The target was 50S ribosomal protein L13 from the Patescibacteria group.

Target sequence: MQVKTDNKDYTIDASGKSLGRVSSDAAAALMGKRSPGFLRHIPAGVTVRITNAAKANISVKKLAGKIYTRYSGYPGGLKTERMEQVIAKKGYKEVFRRAVYGMLPGNKLRAGRMKHLIVTE

Starting minibinder sequence: SRKRREVRRLIRELREIIRRTPFDEETKRIARRLIRRMEKSEDLDRAIRVLENLLVQLKLERERIEREMQ

Backbone model:
Amino acid sequence: MQVKTDNKDYTIDASGKSLGRVSSDAAAALMGKRSPGFLRHIPAGVTVRITNAAKANISVKKLAGKIYTRYSGYPGGLKTERMEQVIAKKGYKEVFRRAVYGMLPGNKLRAGRMKHLIVTE
Amino acid sequence: SRKRREVRRLIRELREIIRRTPFDEETKRIARRLIRRMEKSEDLDRAIRVLENLLVQLKLERERIEREMQ
Repeated sequence: MQVKTDNKDYTIDASGKSLGRVSSDAAAALMGKRSPGFLRHIPAGVTVRITNAAKANISVKKLAGKIYTRYSGYPGGLKTERMEQVIAKKGYKEVFRRAVYGMLPGNKLRAGRMKHLIVTE
Repeated sequence: SRKRREVRRLIRELREIIRRTPFDEETKRIARRLIRRMEKSEDLDRAIRVLENLLVQLKLERERIEREMQ
């Protein structure tokens, strides 16, 4: 049995579902919790696909209330964005990507796990 | 173009639901801002997706408001 060569896809349809539920499911799948034989020593080979991201149930209140922050690296360089701005500039893909990133443990594996996440709108 | 006509159609429908429904001022402000951003966008596919989702969300909120008036 070759763990690293499987072509398994785990697909999550975001239509009508909340951002939080979809992102939590995707994070768990990226960690291998949705497949038999979850092993700490084996890199996850599963591609996780979120489909219909643009059809997710994101309330108007959340569009205004969710704030993203980042540093530009310069003094006084704190930047903030509302979710509606992120969607307008970068699409629903970025909103889901950020949500999944925040639900994965902040260890060495996170960056690699994120590479197996595909979000389509 | 066909996609530009669809964007304009969605914007008209959104403006109508905002005019006719007693949404709170914050909801109207957010919706109008997003409409303005999509009206200026060169990415017509994204504009359609965003405007369609916004319309669904406003219709859901309208139903909530109408239920509470009963």

All structures and outcomes here were computed, with each effect judged at a predicted interface rather than measured.

The first design carried p.Asn53Val, in the binder's third helix, and with it the predicted hold on the target loosened. Asn53 had hydrogen-bonded to the backbone of target Ala54 and Ala56 and rested against Tyr92. Valine lay against target Leu63, Ile87 and Tyr92, and the binder shifted. Its side chain cannot form hydrogen bonds, so the amide had probably helped fix the helix in place.

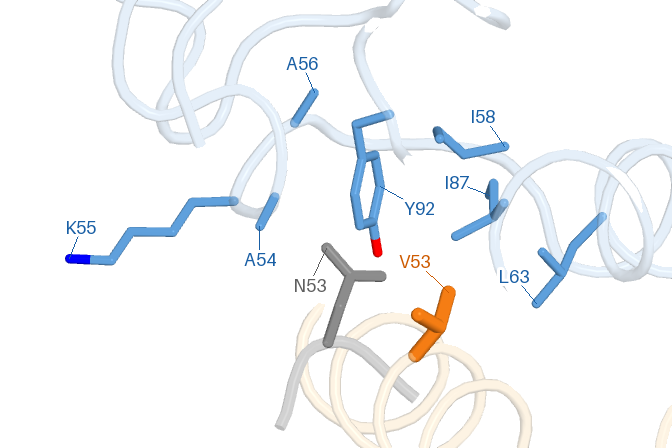
The p.Asn53Val site, with the old side chain in gray, the new one in orange and target residues, including Ala54, Ala56 and Tyr92, in blue. Here and below, any dashes link polar atoms that lie close in one sampled model; the description keeps to bonds found in a majority of the models.

All told, the p.Leu34Val + p.Leu54Glu design was predicted to bind far more weakly than the starting one. Binder Leu34, in the second helix, had only grazed target Glu84, as Leu54, in the third, had grazed target Val60. The variant could not be placed reliably on the target. Shortening one leucine and giving the other position a charge may have disturbed hydrophobic packing, but the effects could not be separated.

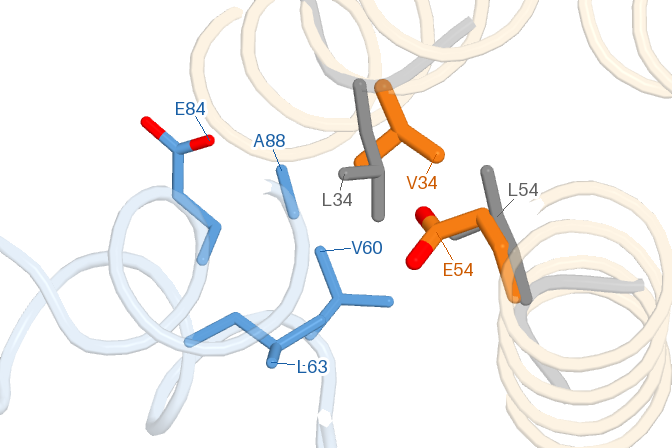
The p.Leu34Val + p.Leu54Glu variant laid onto the earlier pose, with target Val60, Leu63, Glu84 and Ala88.

Next came p.Ser41Asn, and this binder was modelled to bind far more strongly than the starting design. Ser41, in the loop between the binder's second and third helices, had made no lasting contact with the target. Asparagine formed a hydrogen bond to the backbone of target Ala88, probably because its amide reached farther than the serine hydroxyl. The substitution was carried forward.

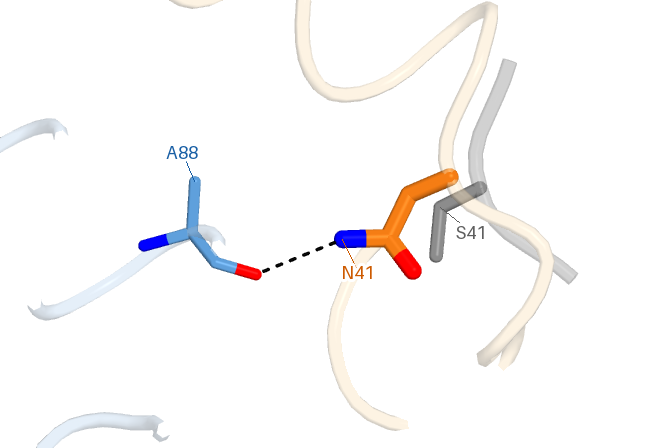
The p.Ser41Asn substitution beside target Ala88.

It seemed from the prediction that p.Leu34Glu + p.Asn41Gln bound far less strongly than the best design so far. Binder Leu34 had lightly touched target Leu63 and Glu84, and Asn41 had supplied the bond to target Ala88. No dependable binding arrangement emerged. Glutamate may have been repelled by Glu84, and glutamine may have overshot the backbone that asparagine reached.

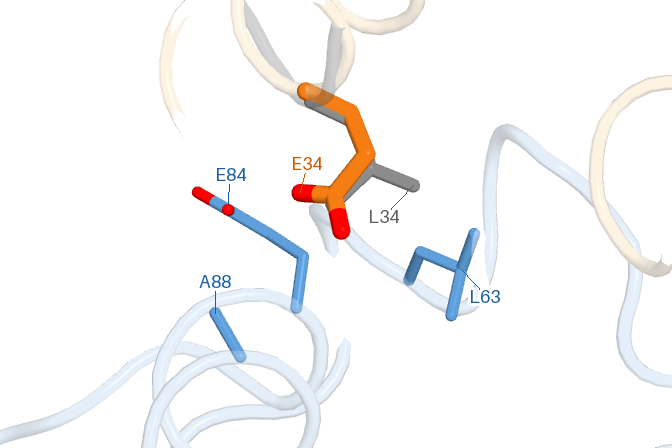
The p.Leu34Glu substitution laid onto the earlier pose, with target Leu63, Glu84 and Ala88.

With p.Leu34Asn + p.Val50Trp present, the computed hold loosened greatly. Binder Val50, in the third helix, had just reached target Ile87 and Tyr92, while Leu34 sat near target Leu63 and Glu84. The variant's position on the target was uncertain. A bulky indole may not have fitted where valine did, and a polar amide may have been a poor substitute for leucine.

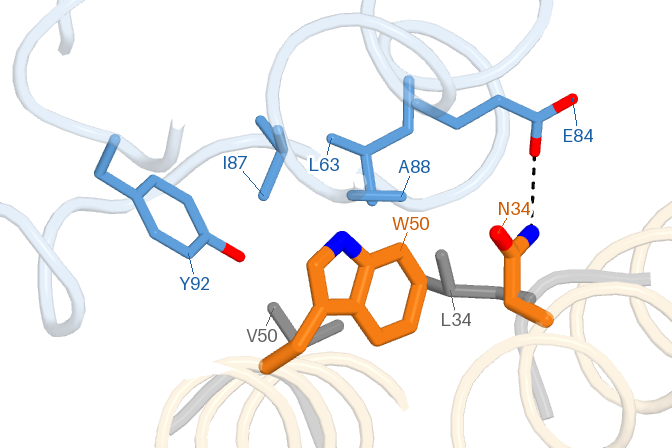
The p.Leu34Asn + p.Val50Trp substitutions, with target Leu63, Glu84, Ile87, Ala88 and Tyr92.

Overall, the p.Arg46Tyr design was expected to bind much more weakly. Arg46, in the binder's third helix, had hydrogen-bonded to the backbone of target Lys89 and Lys90 at the end of a helix, where exposed carbonyls generally suit a positive group. Tyrosine lost those bonds and leaned on target Gln85, Ala88 and Lys89. The binder moved, and although its Glu26 replaced Asp24 as the partner of target Lys61, its Arg33 lost a salt bridge to target Glu84.

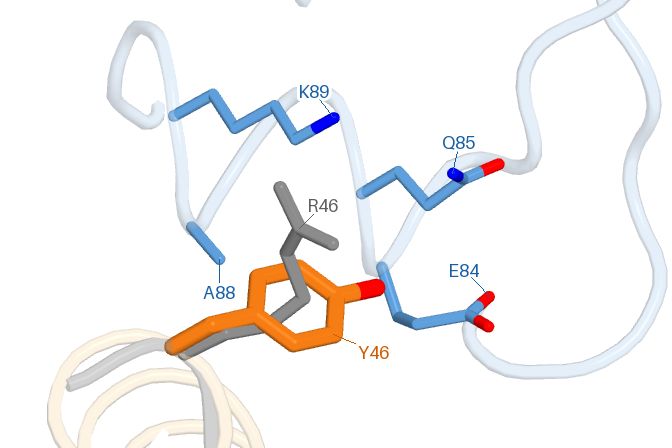
The p.Arg46Tyr site, with the old binder laid onto the new pose beside target Glu84, Gln85, Ala88 and Lys89.

When p.Arg49Lys + p.Val50Ile was evaluated, predicted binding was weaker than for the best design so far. In the binder's third helix, Arg49 had touched target Ala54 and Glu121, whereas lysine kept only Ala54. Ile50 settled against target Ile87 but gave up valine's faint contact with Tyr92. The shorter reach of lysine may have mattered, though neither substitution was tried alone.

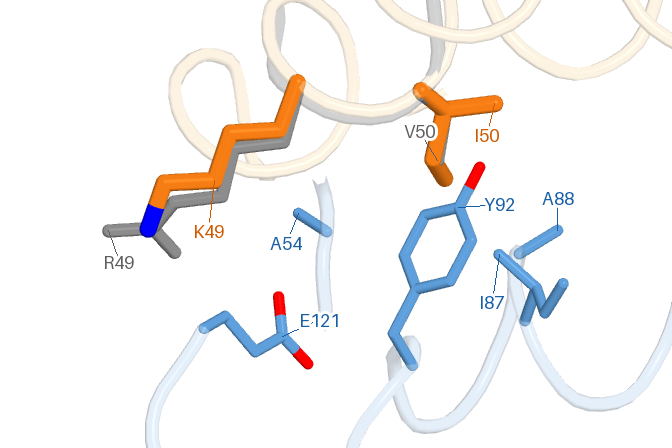
The p.Arg49Lys + p.Val50Ile substitutions, with target Ala54, Ile87, Tyr92 and Glu121.

The p.Ala31Leu + p.Arg49His design appeared in the model to bind far less strongly. Histidine, like lysine, kept target Ala54 and lost Glu121. In the binder's second helix, Leu31 pressed on target Val60, which alanine had scarcely reached. Binder Thr27 and Ile30 came away from that valine and Asp24 lost its salt bridge to target Lys61, suggesting that the larger residue had crowded out its neighbours.

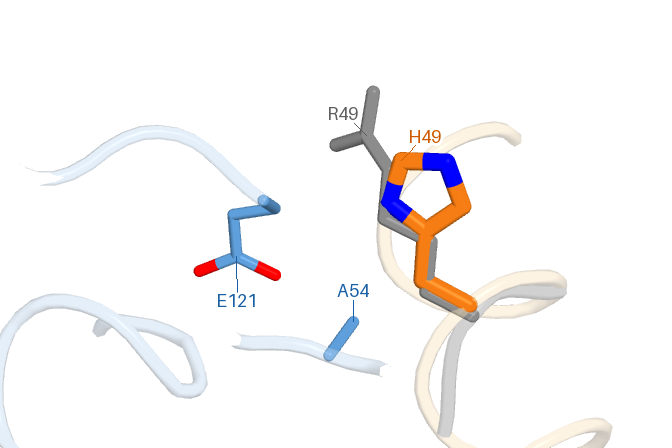
The p.Arg49His substitution beside target Ala54 and Glu121.

Once p.Arg33Lys was in place, the predicted hold loosened. Arg33, in the binder's second helix, had formed a salt bridge with target Glu84 while lying near the positive target Arg82. Lysine stayed near that like charge but lost the bridge. Charge alone was apparently insufficient without the length and broad guanidinium group of arginine.

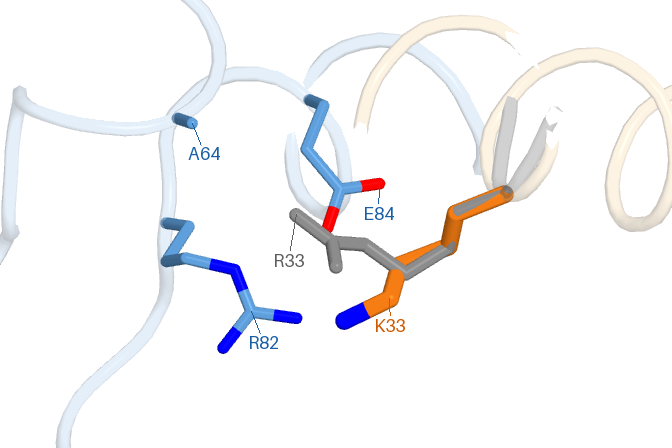
The p.Arg33Lys substitution, with target Ala64, Arg82 and Glu84.

On balance, the p.Arg4Glu design showed about the same computed binding and was not kept. Neither residue at this position in the binder's first helix made steady contact with the target, which probably explained why a charge reversal was tolerated. Elsewhere, binder Arg37 lost its salt bridge to target Glu84 at no evident cost.

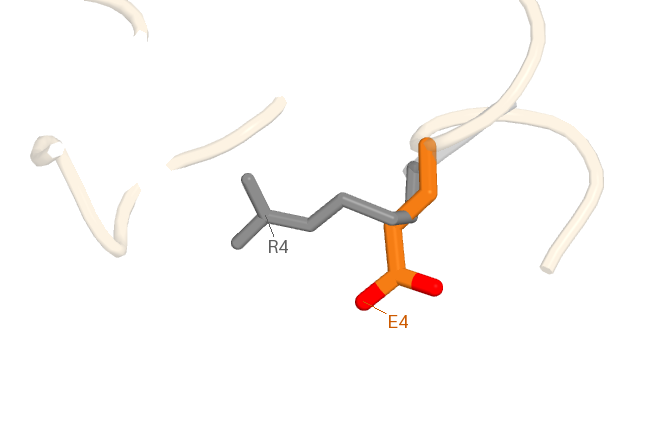
The p.Arg4Glu substitution, with no target residue near enough to draw.

The next design combined p.Arg37Tyr + p.Leu54Glu and was predicted to bind far more weakly than the best design so far. Arg37, in the binder's second helix, had paired with target Glu84 and lain along Gln85 and Ala88, while binder Leu54 brushed target Val60. The variant found no convincing position on the target. Suspicion fell on Glu54, a charge beside a hydrophobic surface, since the earlier design containing it had behaved similarly.

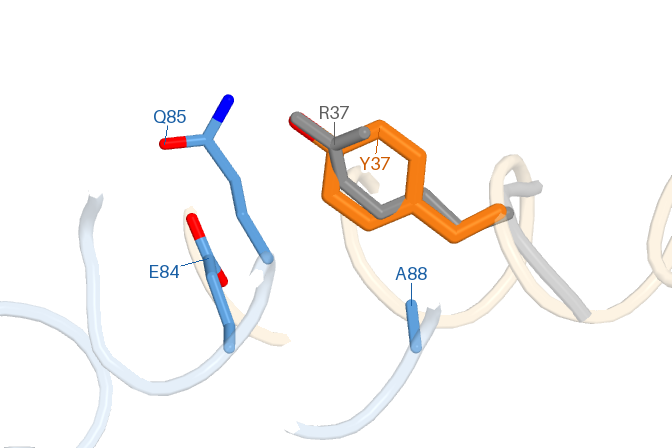
The p.Arg37Tyr substitution, with target Glu84, Gln85 and Ala88.

It seemed that p.Arg33Met + p.Asn41Met, as modelled, bound much less strongly. Methionine could reproduce neither the salt bridge from binder Arg33 to target Glu84 nor the amide's hydrogen bond from binder Asn41 to target Ala88. Losing both was a plausible cause, but the complex was too uncertain to show the new contacts.

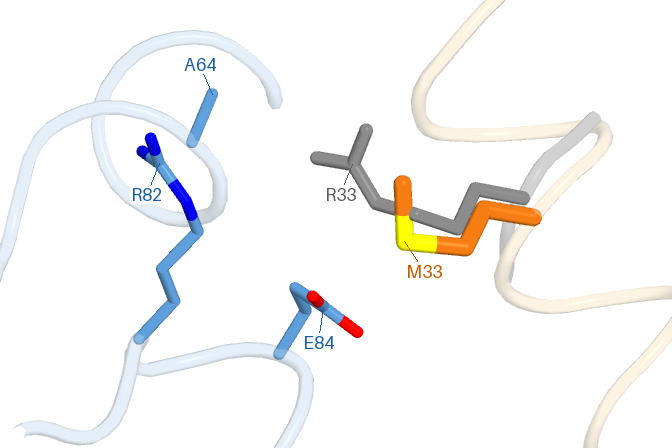
The p.Arg33Met substitution, with target Ala64, Arg82 and Glu84.

With p.Arg37Tyr as the only new substitution, the expected hold stayed about the same. Tyrosine gave up the salt bridge to target Glu84, but it hydrogen-bonded to target Arg82 and lay against Glu84, Gln85 and Ala88. The exchange looked even, and it was not adopted here. It also pointed to p.Leu54Glu as the damaging member of the earlier pair.

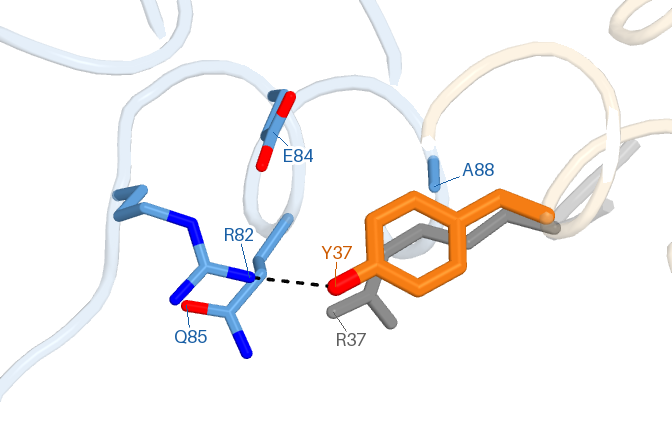
The p.Arg37Tyr substitution among target Arg82, Glu84, Gln85 and Ala88.

All told, the p.Thr27Leu design was computed to bind far more weakly. Both threonine and leucine, early in the binder's second helix, sat against target Val60, so the contacts did not explain the loss. The site may simply have suited a smaller side chain.

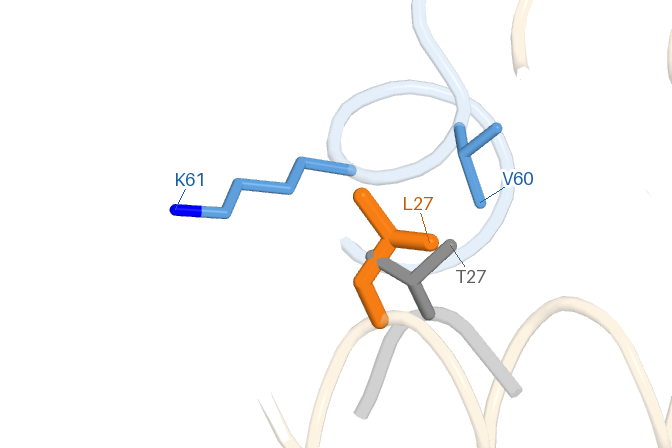
The p.Thr27Leu substitution beside target Val60 and Lys61.

On evaluation, p.Arg37Tyr + p.Leu60Lys was predicted to bind more strongly than the best design so far. Binder Tyr37 again traded the bridge to target Glu84 for a hydrogen bond to Arg82. Lys60, in the binder's third helix, only skimmed target Asn57, as leucine had. Binder Leu58 gained contact with target Val60, while binder Arg49 left target Glu121 and binder Arg46 neared the like charge of target Lys93. Since tyrosine alone had made little difference, the gain probably needed lysine, perhaps a better neighbour for the polar Asn57. Both substitutions were carried forward.

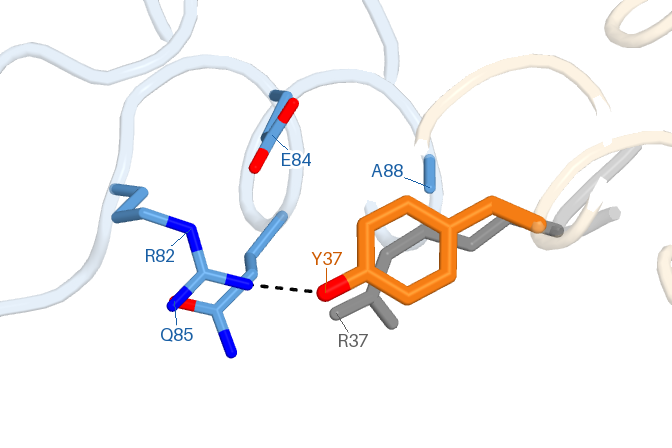
The p.Arg37Tyr site, with target Arg82, Glu84, Gln85 and Ala88.

The p.Leu34Met design appeared, by prediction, to bind more strongly than the best design so far. Where binder Leu34 had hardly reached target Leu63 and Glu84, methionine rested against Glu84. Binder Arg49 regained target Glu121, and binder Tyr37 lost target Gln85. The longer, flexible chain probably filled the space better while staying hydrophobic, and it was kept.

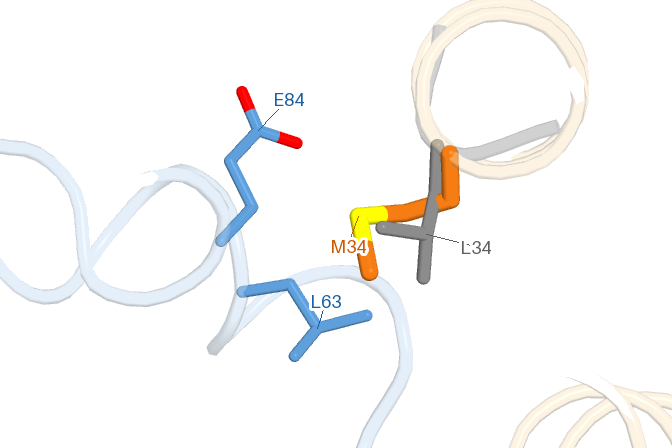
The p.Leu34Met substitution beside target Leu63 and Glu84.

With p.Leu54Phe present, the modelled hold loosened sharply. Binder Leu54 had been in slight contact with target Val60, whereas phenylalanine pressed on target Leu63. Contacts appeared with target Ala54, Gln85 and Ile87, but binder Asp24, Glu26 and Ile30 all let go of target Lys61. The ring may have wedged that end of the interface apart.

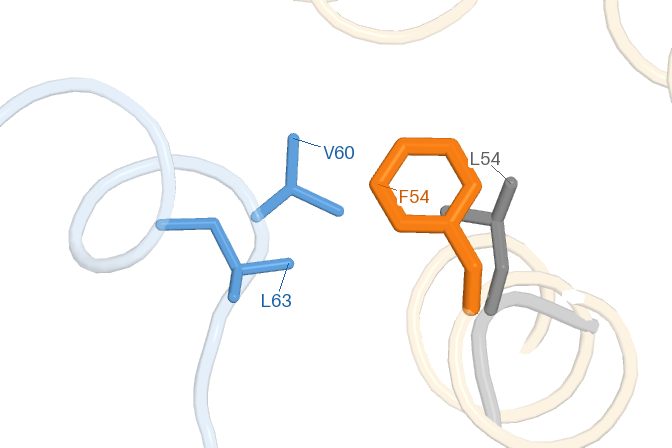
The p.Leu54Phe substitution beside target Val60 and Leu63.

Taken as a whole, the p.Glu16Arg design was predicted to bind about as strongly as the best design so far and was not kept. The position lay in the binder's first helix, and neither glutamate nor arginine engaged the target consistently, so its charge probably mattered little.

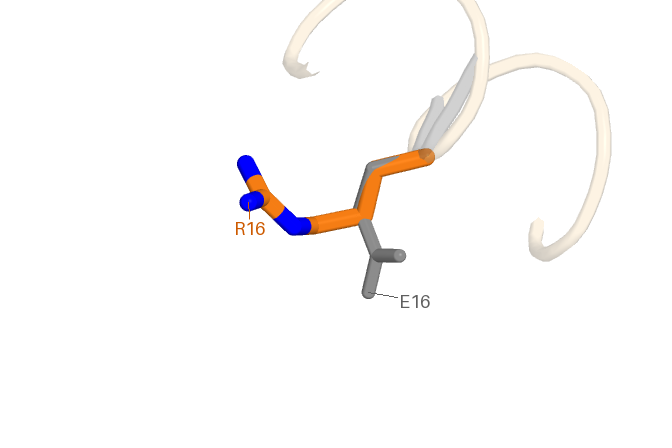
The p.Glu16Arg substitution, with no target residue near enough to draw.

The best design overall carried p.Leu34Met + p.Arg37Tyr + p.Ser41Asn + p.Leu60Lys. It had a confidently modelled interface and was predicted to bind far more strongly than the starting design.

Final sequence: SRKRREVRRLIRELREIIRRTPFDEETKRIARRMIRYMEKNEDLDRAIRVLENLLVQLKKERERIEREMQ

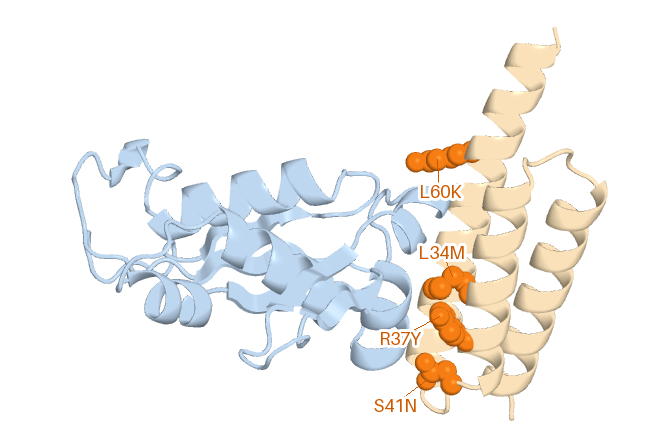
The whole final complex, with the target in pale blue, the binder in pale orange and the side chains that differ from the start as orange spheres.

The predictions favored a binder that covered target Val60, Leu63, Ala88 and Tyr92 with its second and third helices and fastened itself to the target's backbone with polar side chains. On the binder, that meant asparagine at 41 and 53 and arginine at 46. Arginine was also preferred at 33, facing target Glu84, and possibly at 49, facing target Glu121. Methionine suited binder position 34, and tyrosine at 37 was favored together with lysine at 60, which in the final complex joined binder Gln57 in hydrogen-bonding to target Asn57. Around target Val60 and Lys61, the favored arrangement kept binder Asp24 for its salt bridge, a compact Thr27, and aliphatic Ile30, Leu54 and Leu58.

The predictions disfavored removing the hydrogen bonds to the target's backbone, shortening binder Arg33, adding bulk at binder positions 27 and 54, and putting a negative charge at 54. Larger residues at 31 and 50 and polar ones at 34 also looked risky, although they were seen only alongside other substitutions. The charge reversals in the binder's first helix left predicted binding essentially unchanged.